The nanobody covered a surface of the Mesorhizobium DUF6894 domain-containing protein formed by a helix rich in acidic residues and the neighboring strands and loops. All structures and changes in binding described here were computed rather than measured.

Target sequence: MTEADMPRYFFDSGDHQHLVEDNTGLECEGIEAARNAAVEGLTELAKDELKGPDGQQLIMDIRDESGRKVLRLRLSLVIEPLEVNAVSPTSNEDETRRRG

Starting nanobody: QVQLQESGGGLVQAGGSLRLSCTTSGFVDGVLGQSWFRQAPGEEREFVGRIYIIFVRTRYADSVKGRFTISRDNAKNTFYLQMNSLKTEDTAVYYCAARLPGEPPPYWGQGTQVTVSS

This is the structural model for those sequences.
């Protein structure tokens, strides 16, 4: 376990209107480790931020030490009522059917 | 293994201030977030606030917003809860909690008693 050469990654997070810049960062053994940390951090943030009945989207950008954005994560919550014939959804339902 | 130790609890008059500390031991790199919870006698444990280690973010319960502040020691392993303008309803056992990447259950401290007298 060597800490001398662990790269540092930065995790900017928010929604599509406002990202908060991370100027502290976290040392990770590489981009895969940074991605895993981002996934866990984004899900933790979602527990606090995705509180509404309609769902929301959270975004996280990973930057490397050079300041370059190397990965973007999006976490979306879509809440769909199960009462058939009450709603005519268009965009989200169409995407779901194509994956089937 | 991560172990958490709260300190700084005690008796304080309403309107006063108190600072709690949470010292972590064991592996600290990768701690996702540190939270404070409190539990008054006969009540359910309630969220007080959280600092997200890999984000520049804090979050507080509405009941303490503007009065309580979470911060972290530069050296690494200590988190603080600065409590200002204390009220008698802030009387509770305060618990430190922390999460690590890949370890779903949070780690909890033993708690420290805060008593606010009128």
């Amino acid at each position: 376990m060597t800490e001398a050469d662990m790269p540092r990654y930065f995790f900017d997070s928010g929604d599509h209107q406002h990202l908060v810049e991370d100027n502290t960062g976290l040392e990770c053994e590489g981009i895969e480790a940074a991605r895993n940390a981002a996934v866990e951090g984004l899900t933790e943030l979602a527990k606090d931020e995705l509180k509404g009945p309609d769902g929301q989207q959270l975004i996280m950008d990973i930057r490397d030490e050079s300041g370059r954005k190397v990965l973007r994560l999006r976490l979306s919550l879509v809440i769909e009522p199960l009462e058939v014939n009450a709603v005519s959804p268009t965009s989200n339902e169409d995407e779901t059917r194509r994956r089937g | 293994q991560v172990q958490l130790q709260e300190s700084g609890g005690g008796l304080v008059q309403a309107g006063g201030s108190l600072r709690l500390s949470c010292t972590t031991s064991g592996f600290v790199d990768g701690v996702l977030g540190q939270s404070w919870f409190r539990q008054a006698p006969g009540e359910e444990r309630e969220f007080v606030g959280r600092i997200y280690i890999i984000f520049v973010r804090t979050r507080y319960a509405d009941s303490v917003k503007g009065r309580f502040t979470i911060s972290r020691d530069n050296a690494k392993n200590t988190f603080y809860l600065q409590m200002n303008s204390l009220k008698t309803e802030d009387t509770a056992v305060y618990y430190c909690a922390a999460r690590l990447p890949g370890e779903p259950p949070p780690y909890w401290g033993q708690g420290t008693q805060v008593t606010v007298s009128s």

Numbering is sequential along each chain rather than by an antibody scheme, and residues belong to the nanobody unless assigned to the target.

The first design combined G to R at position 30 (CDR1), F to G at position 55 (CDR2) and P to F at position 101 (CDR3), and was a far better predicted binder than the start. Unlike its parent, it could be placed reliably. F101 packed against target L26 and A37, the G55 backbone hydrogen-bonded to target S13, and R30 only grazed target L26. The added hydrophobic contact and reduced bulk at position 55 may both have helped. All three mutations were kept.

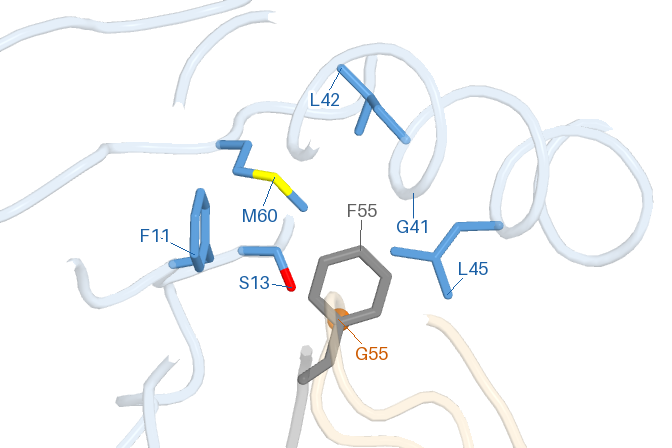
F to G at position 55 near target F11, S13 and M60, with the old side chain gray, the new orange and target residues blue. Dashes in these pictures mark polar contacts in a single prediction; the text follows the consensus of the predictions, so the two can differ.

With L to R at position 32, Y to R at position 52 and R to K at position 57, predicted affinity was far lower. Previously, L32 had touched target E40, Y52 had packed against target E44 and L45, and R57 had bonded to target S13 and E49. The variant had no reliable placement and was dropped, suggesting that extra positive charge could not replace these contacts, even beside an acidic helix.

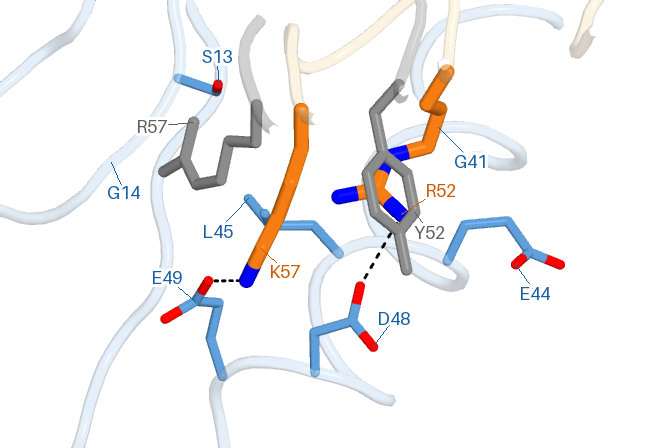
Y to R at position 52 and R to K at position 57, near target S13, E44, L45 and E49.

Pairing Y to I at position 52 with G to S at position 102 was computed to be unfavorable. Isoleucine preserved the packing against target E44 and L45 but, lacking a hydroxyl, lost tyrosine's hydrogen bond to target D48. Position 102 also lost its backbone hydrogen bond to target E40. Either loss may have contributed, and the pair was set aside.

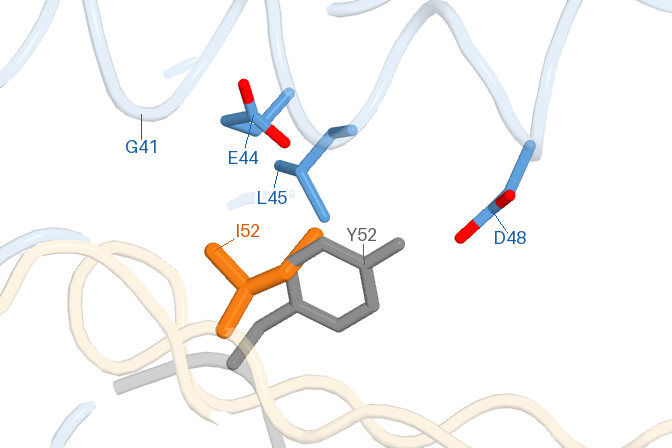
Y to I at position 52, near target E44, L45 and D48.

After I to V at position 54 and V to S at position 56, the modelled interface improved. The smaller V54 still occupied the hydrophobic patch of target F11, A37, G41 and M60. S56 exchanged valine's packing against target V20 and D22 for a hydrogen bond to that aspartate, plausibly a better match for a carboxylate. Both mutations were carried forward.

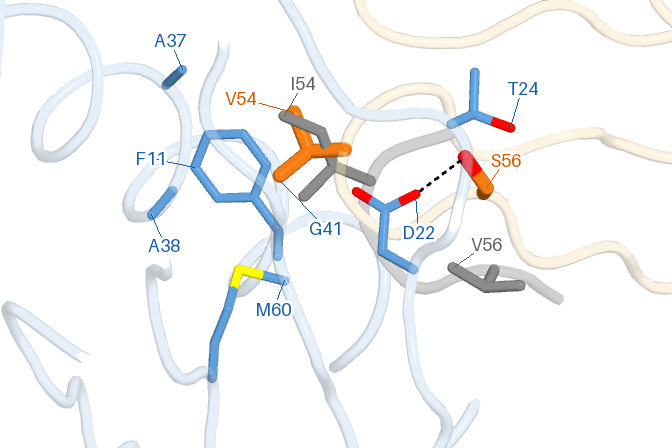
I to V at position 54 and V to S at position 56, near target F11, D22, A37 and M60.

A design with D to S at position 29, Y to V at position 52 and F to Y at position 101 was a far poorer predicted binder. It removed a negative charge near target E3, but also shortened a helix-contacting side chain and added a hydroxyl to the ring facing target L26 and A37. No dependable complex emerged to separate these effects, and it was discarded.

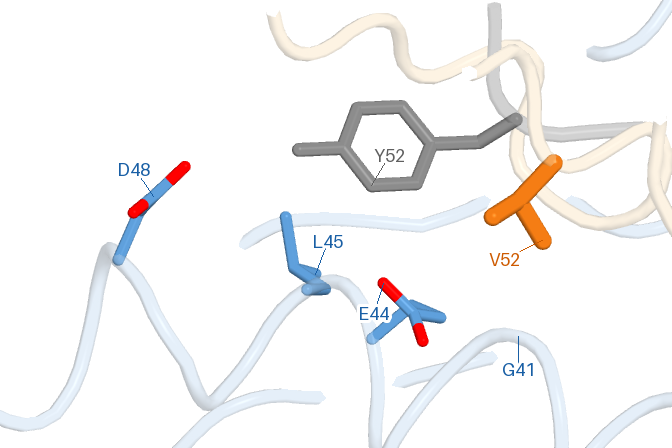
Y to V at position 52, near target E44, L45 and D48.

Y to I at position 52 and G to S at position 102, now alongside V54 and S56, were expected to enhance affinity. I52 again kept its packing and lost the bond to target D48. This time R57 gained a hydrogen bond to the backbone of target S13 while giving up its salt bridge to target E49. The reversal suggested a dependence on neighboring CDR2 residues, and this became the best design so far.

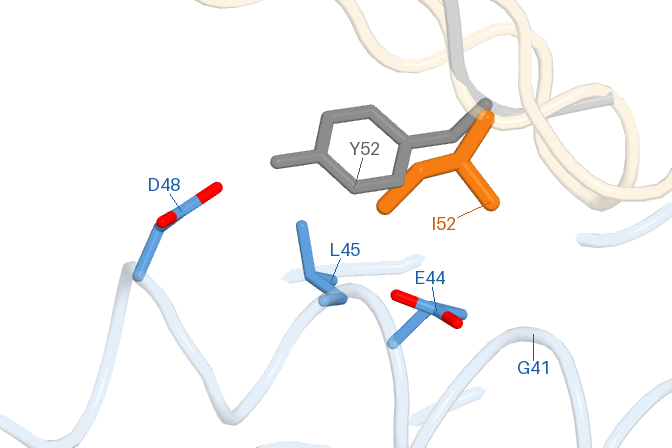
Y to I at position 52, near target G41, E44, L45 and D48.

L to D at position 32 with I to L at position 52 gave lower predicted affinity. L52 contacted the same residues as I52, whereas D32 lost leucine's packing against target E40 and brought a negative charge beside target E44. F101 also lost contact with target L26 and A37. Repulsion and reduced packing were plausible causes, and neither mutation was retained.

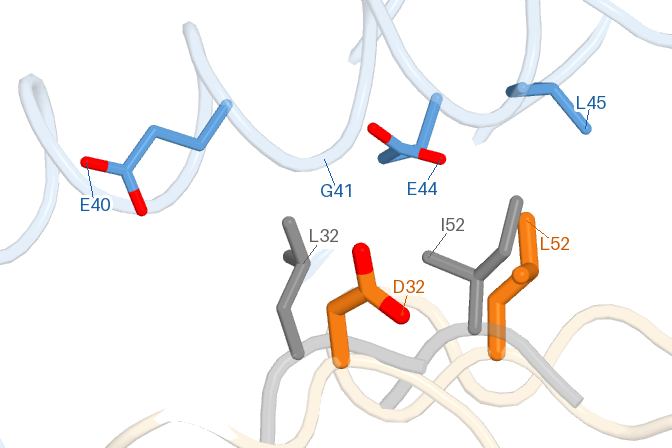
I to L at position 52 and L to D at position 32, near target E40, E44 and L45.

Together, L to P at position 32, R to G at position 50 and F to G at position 101 were computed to be highly unfavorable. They removed the leucine resting on target E40, the arginine paired with target D48 and the ring covering target L26 and A37. Perhaps because so much was lost at once, no credible binding mode remained, and the design was dropped.

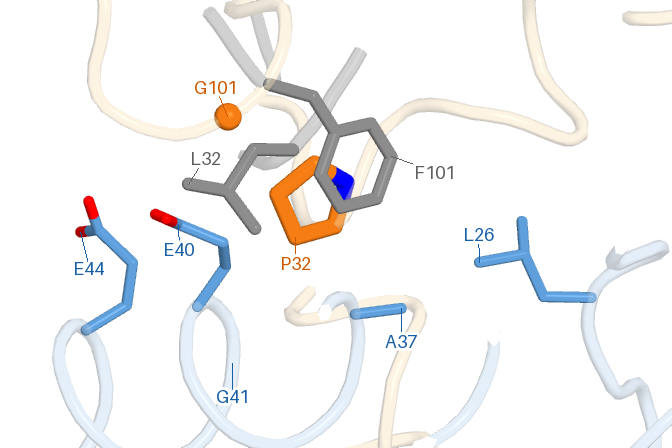
L to P at position 32 and F to G at position 101, near target L26, A37 and E40.

R to K at position 50 and G to N at position 55 were expected to reduce affinity greatly. R50 had formed a salt bridge with target D48, while G55 had only brushed target F11 and D22. Lysine's shorter reach or asparagine's added bulk might have mattered, but the placement was too uncertain to tell. Neither was kept.

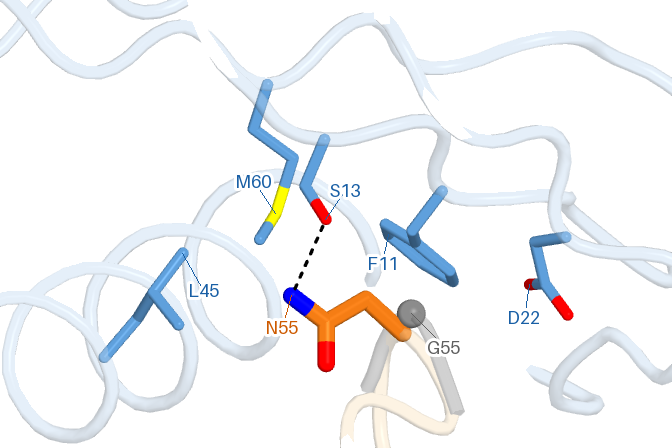
G to N at position 55, near target F11, S13 and D22.

With D to S at position 29, G to V at position 33 and I to T at position 53, predicted affinity was higher. None of the replaced residues had made a steady contact. S29 now hydrogen-bonded to target E3, which an aspartate would tend to repel, and V33 packed against target E44, while T53 remained unengaged. The new CDR1 contacts offered a likely explanation, and all three mutations were adopted.

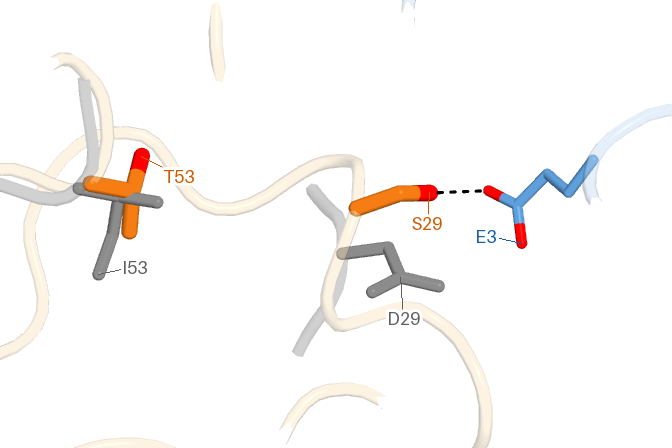
D to S at position 29 and I to T at position 53, shown with target E3.

Following G to N at position 55 and R to Y at position 57, the modelled interface deteriorated. N55 hydrogen-bonded to target S13 and Y57 to target E49, but arginine's bonds to target S13 disappeared, as did the bond from S56 to target D22. The new contacts apparently did not compensate, so the best design so far stood.

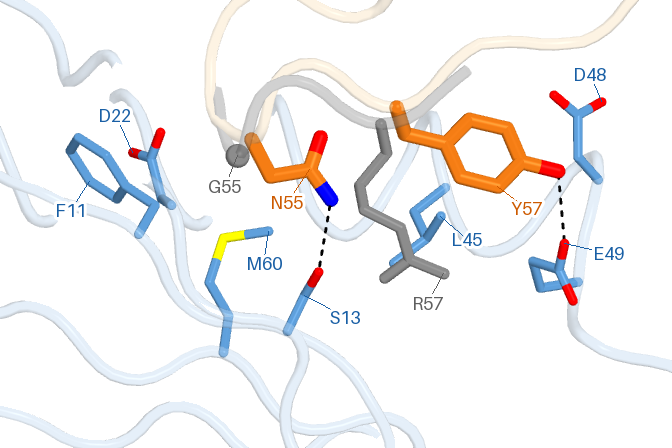
R to Y at position 57 and G to N at position 55, near target S13, L45, E49 and M60.

L to R at position 32 and G to T at position 55 produced a much poorer predicted binder. R32 formed a salt bridge with target E40, and T55 packed against target M60. However, S29, S56 and F101 lost interactions with target E3, D22 and A37, respectively. The larger side chains may have displaced the surrounding loops, and they were not retained.

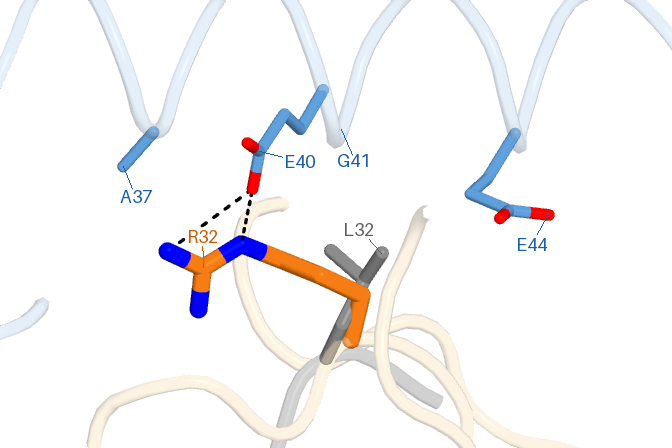
L to R at position 32, near target A37, E40 and E44.

The combination of V to T at position 28, V to P at position 54 and R to P at position 57 was computed to be unfavorable. Position 28 made no steady contact either way, and P54 still covered the hydrophobic patch. P57 touched target L45 but, having no hydrogen-bond donor, could not reproduce arginine's bonds to target S13. Bonds to target E3 and D22 also disappeared, and the design was set aside.

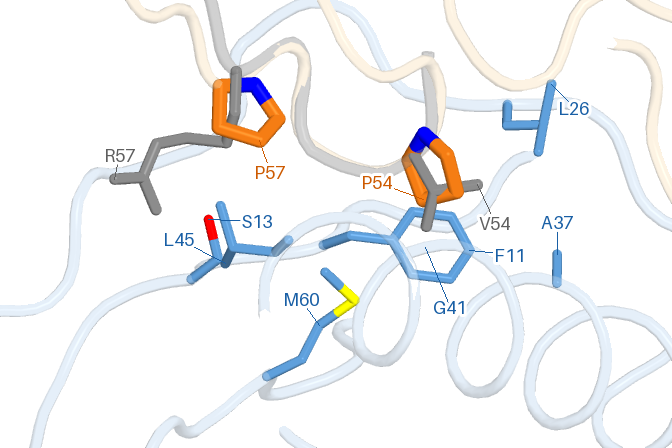
V to P at position 54 and R to P at position 57, near target F11, S13, A37 and L45.

With G to S at position 55 and R to T at position 57, predicted affinity was much lower. Both new residues only skimmed the surface, and hydrogen bonds to target E3 and D22 were again lost. Threonine was probably too short to span target S13, V20 and L45 as arginine had. Neither mutation was carried forward.

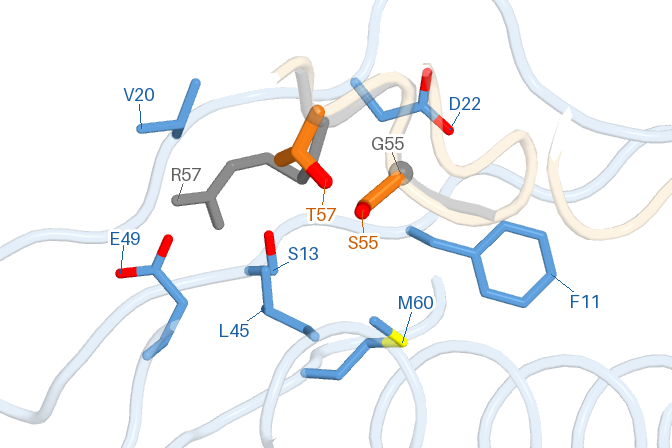
R to T at position 57 and G to S at position 55, near target S13, V20, D22 and L45.

After S to L at position 56, R to N at position 57 and F to Y at position 101, the modelled interface deteriorated sharply. Nonpolar L56 could not hydrogen-bond to target D22, N57 retained only the packing against target L45, and Y101 lost contact with target L26. Any of these losses could have contributed, and the design was discarded.

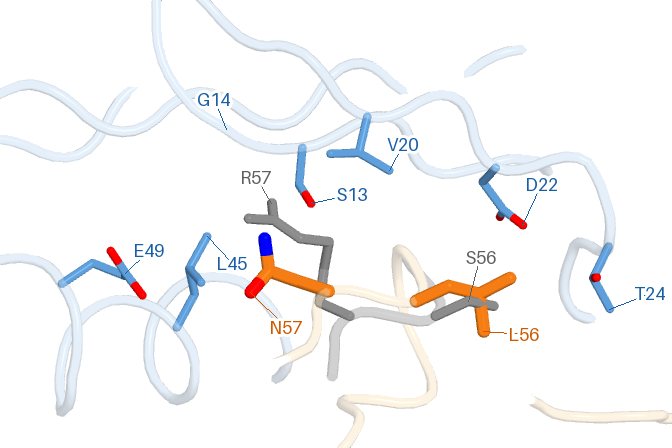
R to N at position 57 and S to L at position 56, near target S13, D22, T24 and L45.

V to F at position 54, R to Y at position 99 and F to K at position 101 were expected to reduce affinity severely. Phenylalanine may have overfilled valine's site, tyrosine could not keep R99's salt bridge to target E44, and lysine put a charge where a ring had met target L26 and A37. No trustworthy placement was available to test these explanations, and the mutations were dropped.

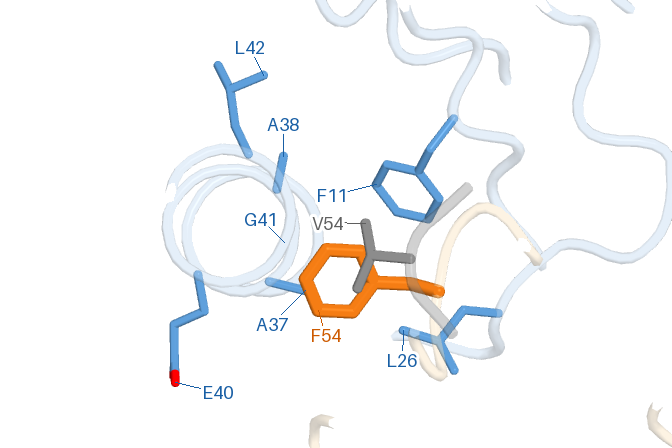
V to F at position 54, laid onto the earlier design's pose near target F11, A37 and G41.

The best design overall was the one that added S29, V33 and T53 to the retained R30, I52, V54, G55, S56, F101 and S102. It was a far better predicted binder than the start, with a confidently modelled interface.

Final nanobody: QVQLQESGGGLVQAGGSLRLSCTTSGFVSRVLVQSWFRQAPGEEREFVGRIITVGSRTRYADSVKGRFTISRDNAKNTFYLQMNSLKTEDTAVYYCAARLFSEPPPYWGQGTQVTVSS

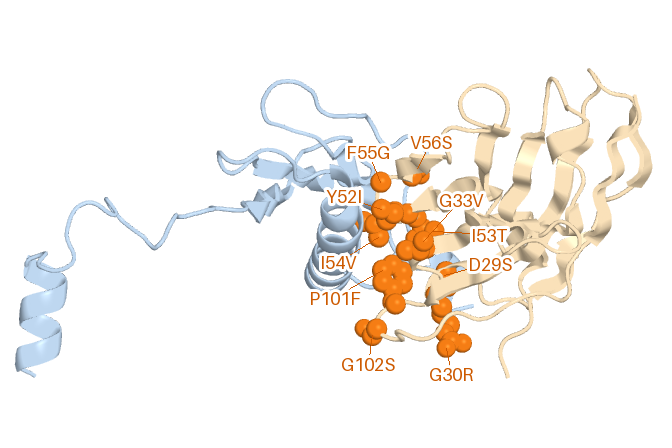
The final complex, with the target pale blue, the nanobody pale orange and side chains that differ from the start as orange spheres.

For this target, the predictions favored a hydrophobic center with a polar rim. The center comprised a compact aliphatic residue at position 54 against target F11, A37, G41 and M60, phenylalanine at position 101 against target L26 and A37, and aliphatic residues at positions 32, 33 and 52 along the helix. At the rim of the final design, serines at positions 29, 56 and 102 hydrogen-bonded to target E3, D22 and E40, respectively. R57 bonded to target S13, R50 and R59 paired with target D48, and R99 with target E44.

Because mutations were always combined, individual preferences remained inferences. The predictions disfavored every design that replaced R50, R57, G55, L32 or F101, as well as the one with an aromatic residue at position 54. They favored adding contacts through small side chains while avoiding bulk or charge that disturbed the existing packing and hydrogen bonds.